# Nanobody substitutions at the interface with a LytTR family regulator

The target was a LytTR family transcriptional regulator from Chitinophagaceae, possibly a single domain of it.

Target sequence: MLKPFFVYQNKILIRINPEELVCLVAEKNYTKLFLTHKRYYLVRSTLTGILKKLPPEMFIKVHRAYAVSIFFMDKVDRDQLEIGGQSVPISRRYYTSVIEQLNIIE

Starting nanobody (both chains numbered sequentially): QVQLQESGGGLVQAGGSLRLSCAASGRTDSIQAYGWFRKAPGKEREFVAAIFLKGGNTYYADSVKGRFAFSRDNAKNTVYLQMNSLKPEDTAVYYCVARGRYSDSSGPFDLELYWGQGTQVTVSS

Structure prediction before any mutation:
């Protein structure tokens, strides 16, 4: 289920639709949410906390600081993946679980 | 810049089959993936399936694995969702989605998302 959630931006609640969420990046004081159509939001919550509100079949944690939407991944290599031509690191700890979630072509 | 036209929805008995089509036009060379999402009354929108054009990888929600199959006709810029062993809980409006690159990408993760108008699938008992 792609349940929308809300985040504060400058005292205003903004609706986030998970199907528009491309990538989440944990930073020092916030998590940066990259959406389609050149949008992003800065959320004062942990990456793990936000992931609890997201469908686990669509969002994969690939690194301590990165989670990605399966719908937006282009390819997966041993130590990185691509989203729209952008490289995102995959740590060795997460590689096996990433591969297990992907539907491998026969 | 991309237009999507769904077809193939309708009324079907439980256990039956339907095949949805999604034809893309416009800047189709920018498309990197297609997806199907569905929305049932009183429920949140749900991911159903995706196909990535580079490599041909497919992904399915657990609720449809083994029953739904994604396919593509490269020559016609068209993707299909074959839906077998349909259940009443599959009743929903099904939306085709395409994602692609902006022609003038200027930041990380700059992607476009295009939605079709939806096609109704109704599964009766």
């Amino acid at each position: 289920m792609l349940k929308p959630f809300f985040v504060y931006q400058n005292k205003i609640l903004i609706r986030i639709n998970p199907e528009e969420l491309v990538c989440l990046v944990a930073e020092k004081n916030y998590t940066k949410l990259f959406l389609t159509h050149k949008r992003y939001y800065l959320v004062r919550s942990t990456l793990t906390g936000i992931l609890k509100k997201l469908p686990p079949e669509m969002f994969i944690k690939v690194h301590r600081a990165y989670a990605v939407s399966i719908f937006f991944m282009d390819k997966v290599d041993r130590d990185q993946l691509e989203i729209g031509g952008q490289s995102v690191p995959i740590s060795r700890r997460y590689y096996t679980s990433v591969i297990e979630q992907l539907n491998i072509i026969e | 810049q991309v237009q999507l036209q769904e077809s193939g929805g309708g009324l079907v008995q439980a256990g039956g089959s339907l095949r949805l089509s999604c034809a893309a036009s416009g800047r189709t060379d920018s498309i990197q993936a297609y997806g199907w999402f569905r929305k049932a009354p009183g429920k949140e929108r749900e991911f159903v399936a995706a196909i990535f054009l580079k490599g041909g990888n497919t992904y399915y929600a657990d609720s449809v694995k083994g029953r739904f199959a994604f396919s593509r006709d490269n020559a016609k810029n068209t993707v299909y969702l074959q839906m077998n062993s349909l259940k009443p809980e599959d009743t929903a409006v099904y939306y085709c989605v395409a994602r692609g690159r902006y022609s003038d990408s200027s930041g990380p993760f700059d992607l476009e998302l295009y939605w079709g108008q939806g096609t109704q699938v109704t599964v009766s008992s």

All structures and binding effects described here were computed, not observed in experiments.

## CDR3 and the neighboring loops

The first mutant combined G56D in CDR2 with F109N in CDR3 and was predicted to bind worse than the starting design. Binder Gly56 had made no lasting contact, whereas Phe109 had packed against target Cys23, Phe34, Ile83, Gln86 and Val88. A small polar amide probably suited this largely nonpolar patch poorly, but the mutant could not be placed reliably and neither substitution was tested alone.

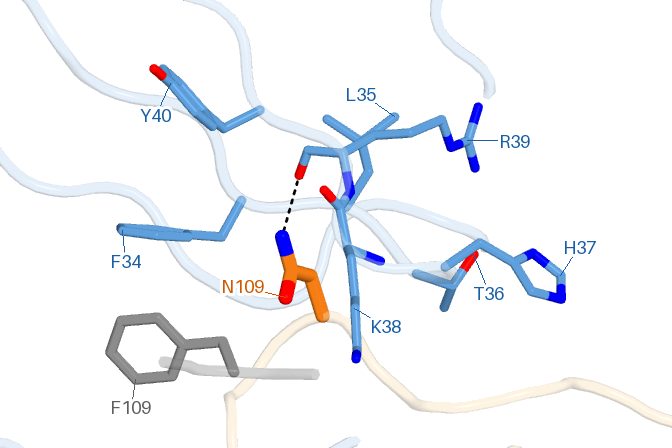
F109N near target Phe34, His37 and Lys38, with the old side chain gray, the new one orange and target residues blue. The close-ups each come from a single predicted structure, whose polar contacts are dashed; some don't hold up in repeat predictions, and the text doesn't count them.

R101Y with Y102W, both in CDR3, also scored below the starting design. Binder Arg101 had grazed target Gly84, while Tyr102 had hydrogen-bonded to His37 and lain against Lys38. Tryptophan lacks tyrosine's hydroxyl, but without a dependable model of the complex the cause remained open.

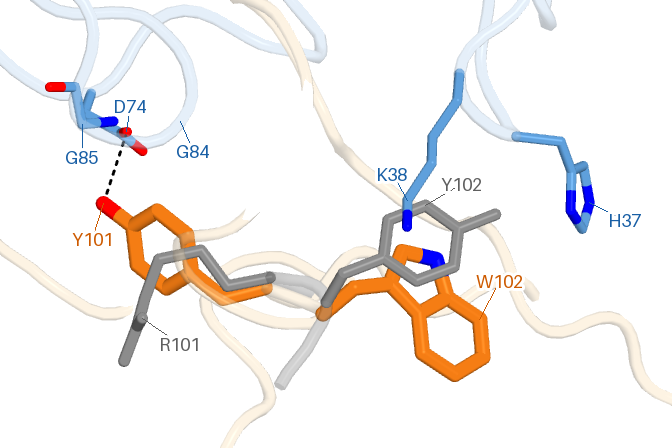
R101Y and Y102W with target His37, Lys38 and Gly84.

A33L in CDR1 was expected to reduce affinity. Binder Ala33 had only brushed target Phe71. Leucine may have been too bulky there, although no reliable binding arrangement emerged to show it.

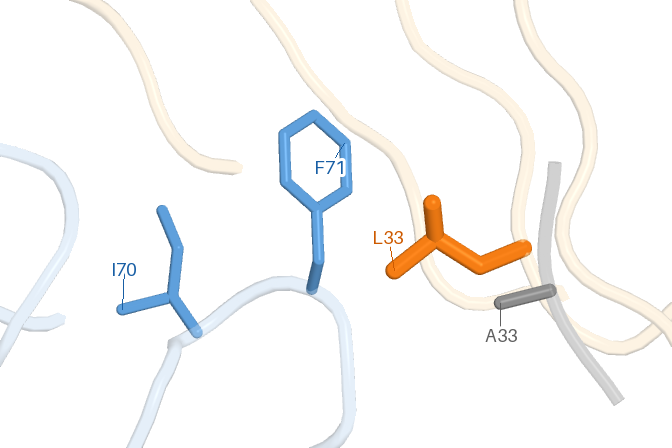
A33L beside target Ile70 and Phe71.

The CDR3 pair D110L and L113W was predicted to bind more weakly. Binder Asp110 had rested on target Lys38, and Leu113 had fitted among Glu20, Thr36, Phe71 and Phe72. Losing a negative charge beside lysine or crowding in an indole could each have been costly, but the mutant's placement was too uncertain to tell.

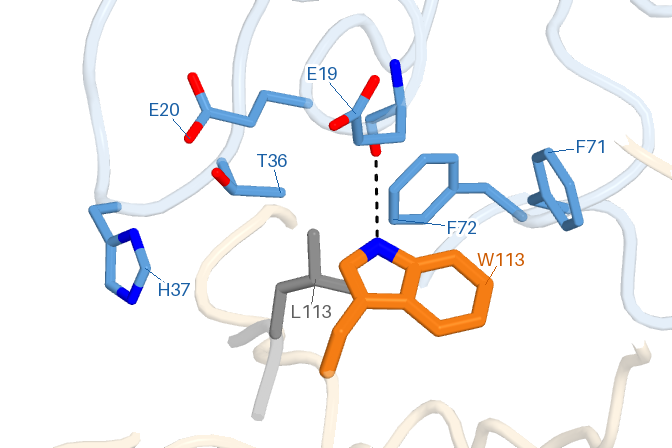
L113W among target Glu20, Thr36, Phe71 and Phe72.

L113Q scored far above the starting design and became the running best. Binder Gln113 gave up leucine's packing on the target phenylalanines and its backbone bond to His37, instead hydrogen-bonding to Thr36 and the backbone of Glu19. The amide apparently exploited the polar rim of this site.

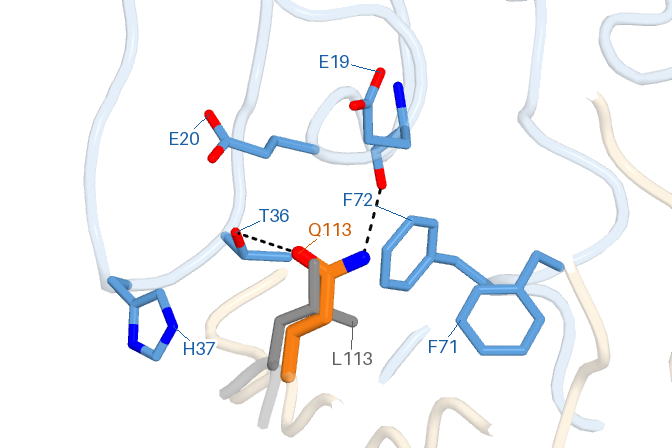
L113Q with target Glu19, Thr36, Phe71 and Phe72.

## Around target Phe71 and the CDR3 contacts

F52H in CDR2 scored about level with the running best and was not kept. Binder Phe52 had packed on target Ile70, Phe71 and Met73. Histidine lay against Met73 and Asp74 and bonded to their backbone and that of Ile70, so polar gains may have balanced the lost nonpolar contact.

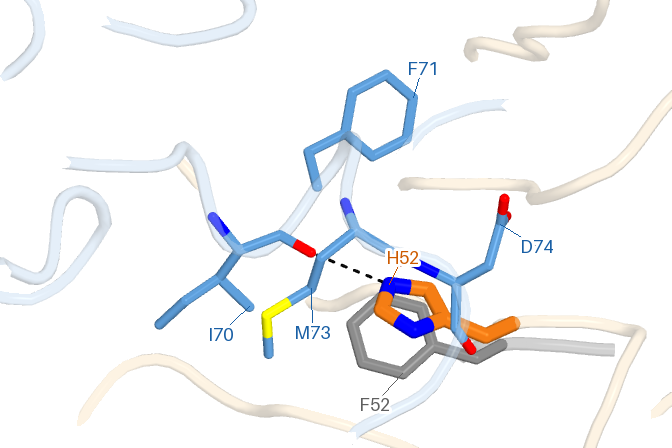
F52H beside target Ile70, Phe71, Met73 and Asp74.

R99F with F109Y, both in CDR3, was predicted to bind far worse. Binder Phe99 still packed on target Phe71 and Phe72 but lost arginine's salt bridge to Asp74 and its bonds to the backbone of Phe71 through Met73. Tyr109 stayed in its patch, exchanging Val88 for Val22 and adding a backbone bond to Gly84. Binder Gln113 also lost its bond to target Glu19, so the large drop could not be assigned to one change.

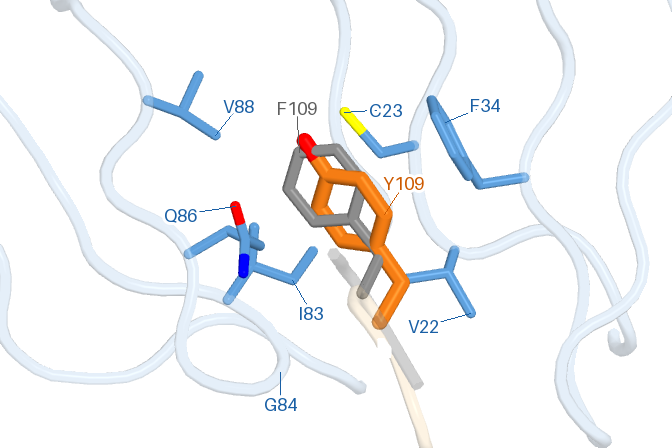
F109Y among target Val22, Cys23, Phe34, Ile83 and Val88.

D104V in CDR3 was expected to reduce affinity. Binder Asp104 had lightly touched target Lys38, and valine made no persistent contact. The loss of a nearby complementary charge was a plausible cause.

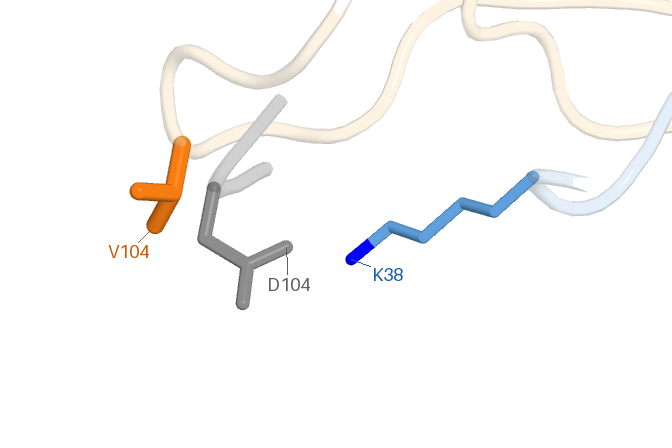
D104V near target Lys38.

Y34H in CDR1 left predicted binding essentially unchanged and was not adopted. Both rings only skimmed target Phe71, consistent with a peripheral position.

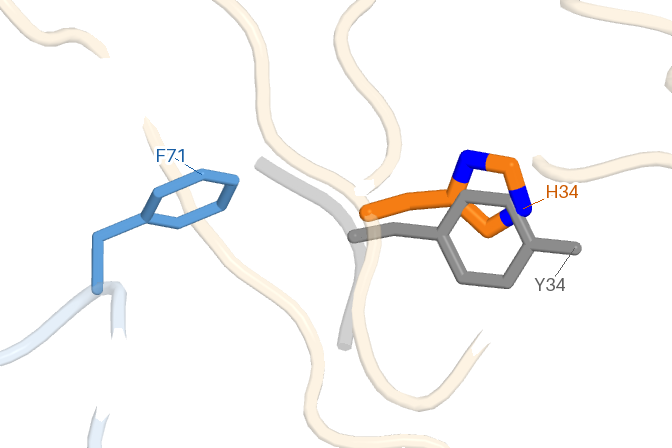
Y34H near target Phe71.

G35A in CDR1, with R99Y and R101Y in CDR3, scored far below the running best. Binder Gly35 had been at the edge of target Phe71, Arg99 had bonded around Asp74, and Arg101 had rested on Gly84. The mutant added bulk and removed positive charge, but yielded no trustworthy complex from which to separate these effects.

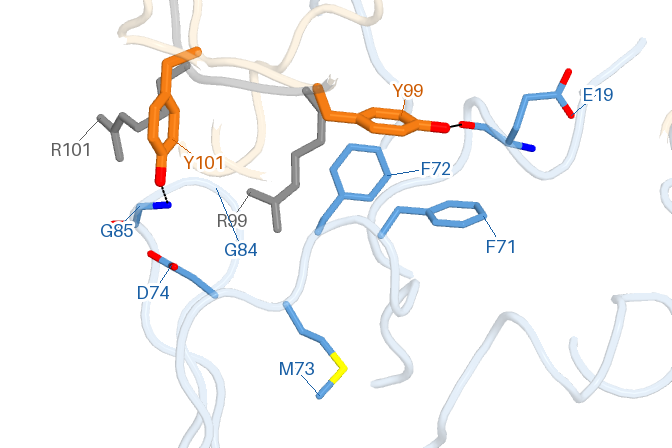
R99Y and R101Y with target Phe71, Phe72, Asp74 and Gly84.

R99K with E112S, both in CDR3, was predicted to bind much more weakly. Lysine kept the charge of binder Arg99 but not its branched hydrogen-bonding group, and Glu112 had made only slight contact with target His37. This mutant also lacked a reliable placement, leaving the loss unexplained.

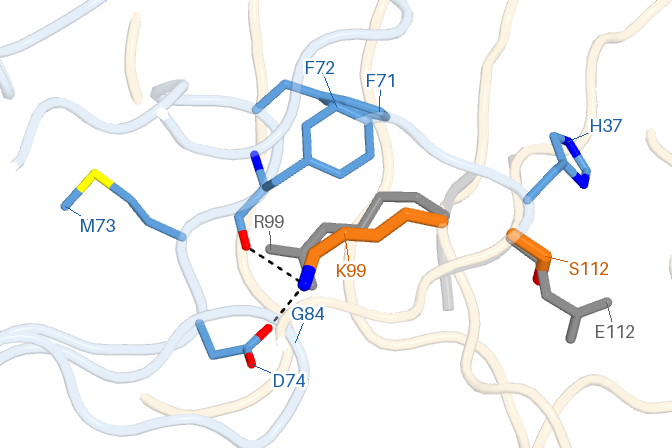
R99K and E112S with target His37, Phe71, Phe72 and Asp74.

The CDR3 combination R99V, G107F and Q113L was predicted to bind better and became the running best. Where glycine had made no regular contact, binder Phe107 packed on target Lys38, Arg39 and Tyr40, whose long or aromatic side chains can support a ring. Val99 kept the packing on Phe71 and Phe72 without arginine's polar bonds, and the restored Leu113 rejoined those rings and bonded to His37 through its backbone.

Elsewhere, binder Gln32 gained a bond to the target Phe72 backbone and Lys54 a salt bridge to Asp74, while Tyr102 left His37. The added packing may have outweighed the polar losses, but no substitution was isolated.

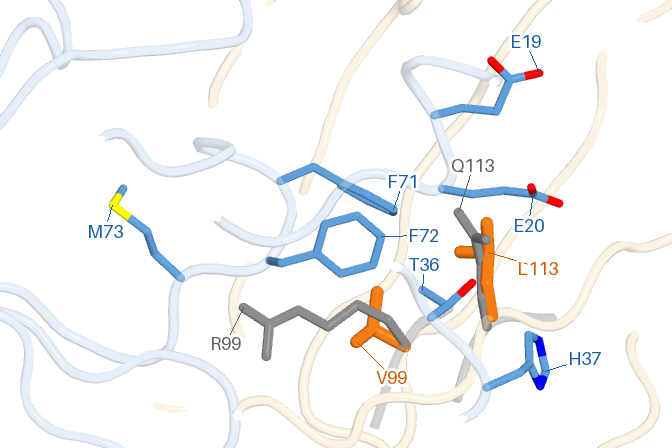
Q113L and R99V with target Thr36, His37, Phe71 and Phe72.

## CDR2 near target Asp74 and the CDR3 packing surface

F52Y and Y59F in CDR2, with L111S in CDR3, scored below the running best. Binder Tyr52 added bonds to the backbone of target Ile70 and Met73 but left Phe71, and Phe59 lost tyrosine's bond to the Glu57 backbone. Ser111 kept its backbone pairing with His37 and contact with Phe72, but no longer reached Val22 or Gly84. Thinner packing may have contributed, as may the lost bonds from binder Gln32 and Lys54.

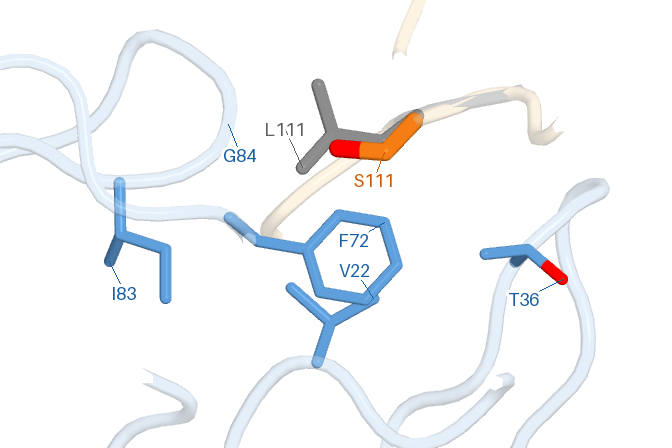
L111S with target Val22, Phe72 and Gly84.

F52R with R101V was predicted to bind worse. Binder Arg52 bonded to the backbone of target Phe71 and Met73 and lay against Asp74, while Val101 kept Gly84 but lost Gly85. Binder Lys54 lost its salt bridge and sat near target Lys75, suggesting repulsion, and the backbone bond from binder Leu113 to target His37 also disappeared.

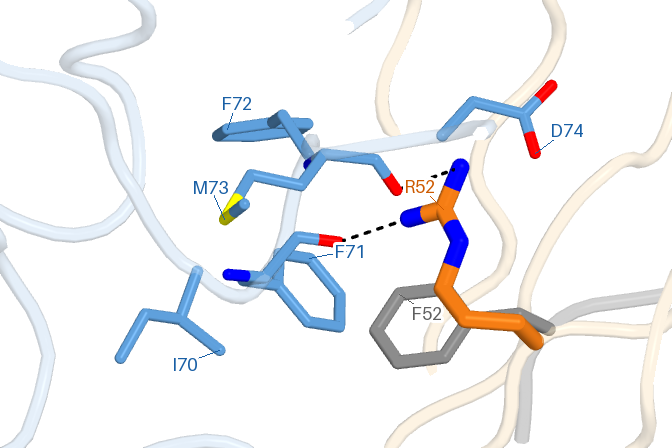
F52R with target Phe71, Met73 and Asp74.

F52R with K54N, both in CDR2, was expected to enhance affinity and became the running best. Binder Arg52 traded phenylalanine's packing on target Ile70 and Phe71 for a bond to the Ile70 backbone and contact with Asp74. Asn54 only grazed Asp74 and Lys75, giving up lysine's salt bridge. Arginine may have fitted better without a neighboring positive charge, although this mutant also retained Arg101, unlike the previous one.

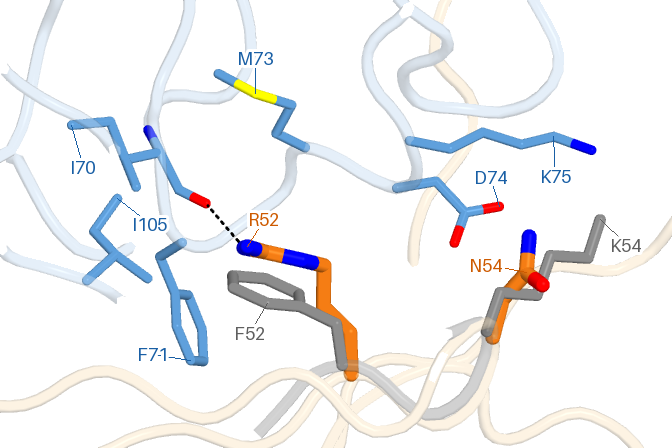
F52R and K54N with target Ile70, Asp74 and Lys75.

F109S alone was predicted to bind far more weakly. Binder residue 109 left the patch around target Cys23, Phe34, Ile83 and Val88, and the serine bonded to the backbone of His37 and Lys38. The nanobody shifted, and its Gln32 and Arg52 lost their bonds to the target. The phenyl ring thus appeared to be an anchor that new hydrogen bonds could not replace.

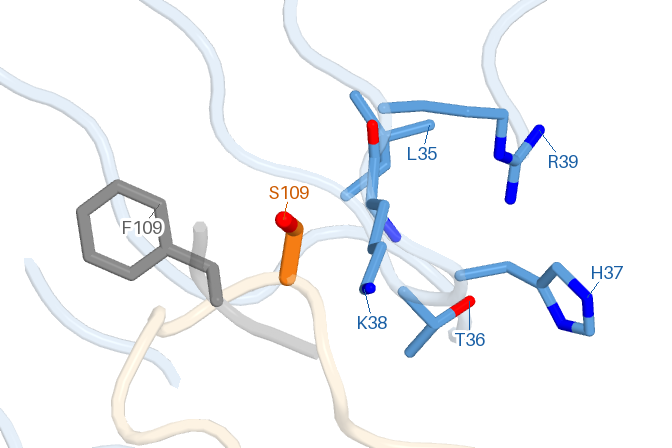
F109S near target His37 and Lys38, with the old binder superimposed on the new pose.

F107W with D110K scored far below the running best. Binder Trp107 contacted target Lys38, Arg39 and Tyr40 as phenylalanine had, whereas Lys110 left Lys38 and only brushed Gly84. Charge reversal beside a basic surface was a likely cause, though a cost from the larger ring was not excluded.

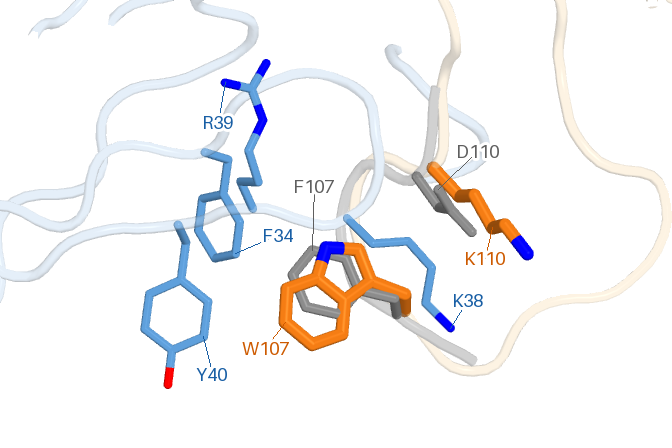
F107W and D110K with target Lys38, Arg39 and Tyr40.

R52G with L111V was expected to reduce affinity. Binder Gly52 lost arginine's contacts with target Ile70 and Asp74. Val111 kept Val22, Phe72 and the backbone pairing with His37, exchanging Gly84 for Thr36. Removing the arginine seemed the larger disruption, and a new bond from binder Asn54 to target Asp74 evidently did not offset the combined change.

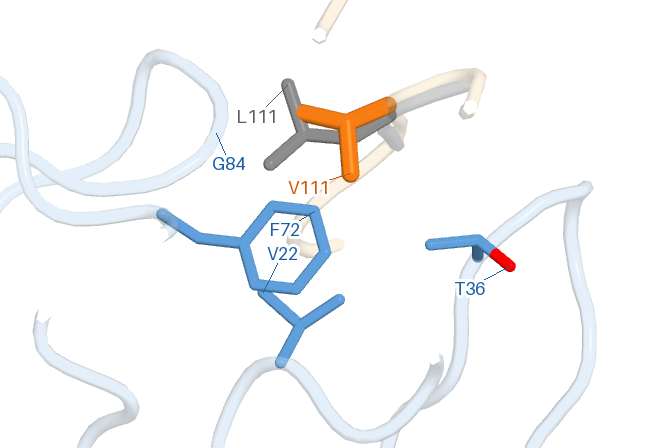
L111V with target Val22, Thr36, Phe72 and Gly84.

## The resulting interface

The best design overall carried F52R, K54N, R99V and G107F, with position 113 back at leucine. It was predicted to bind far better than the starting design, and its interface was modelled with confidence.

Final nanobody: QVQLQESGGGLVQAGGSLRLSCAASGRTDSIQAYGWFRKAPGKEREFVAAIRLNGGNTYYADSVKGRFAFSRDNAKNTVYLQMNSLKPEDTAVYYCVAVGRYSDSSFPFDLELYWGQGTQVTVSS

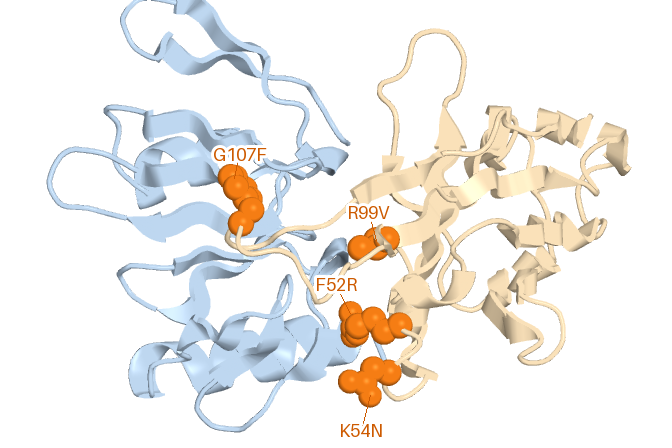
The final complex, with the target pale blue, the binder pale orange and side chains that differ from the start as orange spheres.

The predictions favored nonpolar CDR3 packing. Binder Phe109 had the clearest support, covering the patch around target Phe34 and Ile83. Phe107 lay across target Lys38 to Tyr40, Val99 and Leu113 met Phe71 and Phe72, and Leu111 covered Val22 while pairing with the His37 backbone. Glutamine at 113 was also strongly favored while Arg99 was present. Binder framework residues Phe37, Arg45 and Trp115, never varied, met target Glu19.

Around this core, the predictions favored acidic binder residues at 104 and 110 near target Lys38, and Arg52 with a neutral residue at 54 near target Asp74 and Lys75. They disfavored a small polar residue at 109 and leucine at 33. On the weaker evidence of combined substitutions, they also disfavored positive charge at 110, aromatic rings or lysine at 99, replacing Arg101, and shortening Leu111.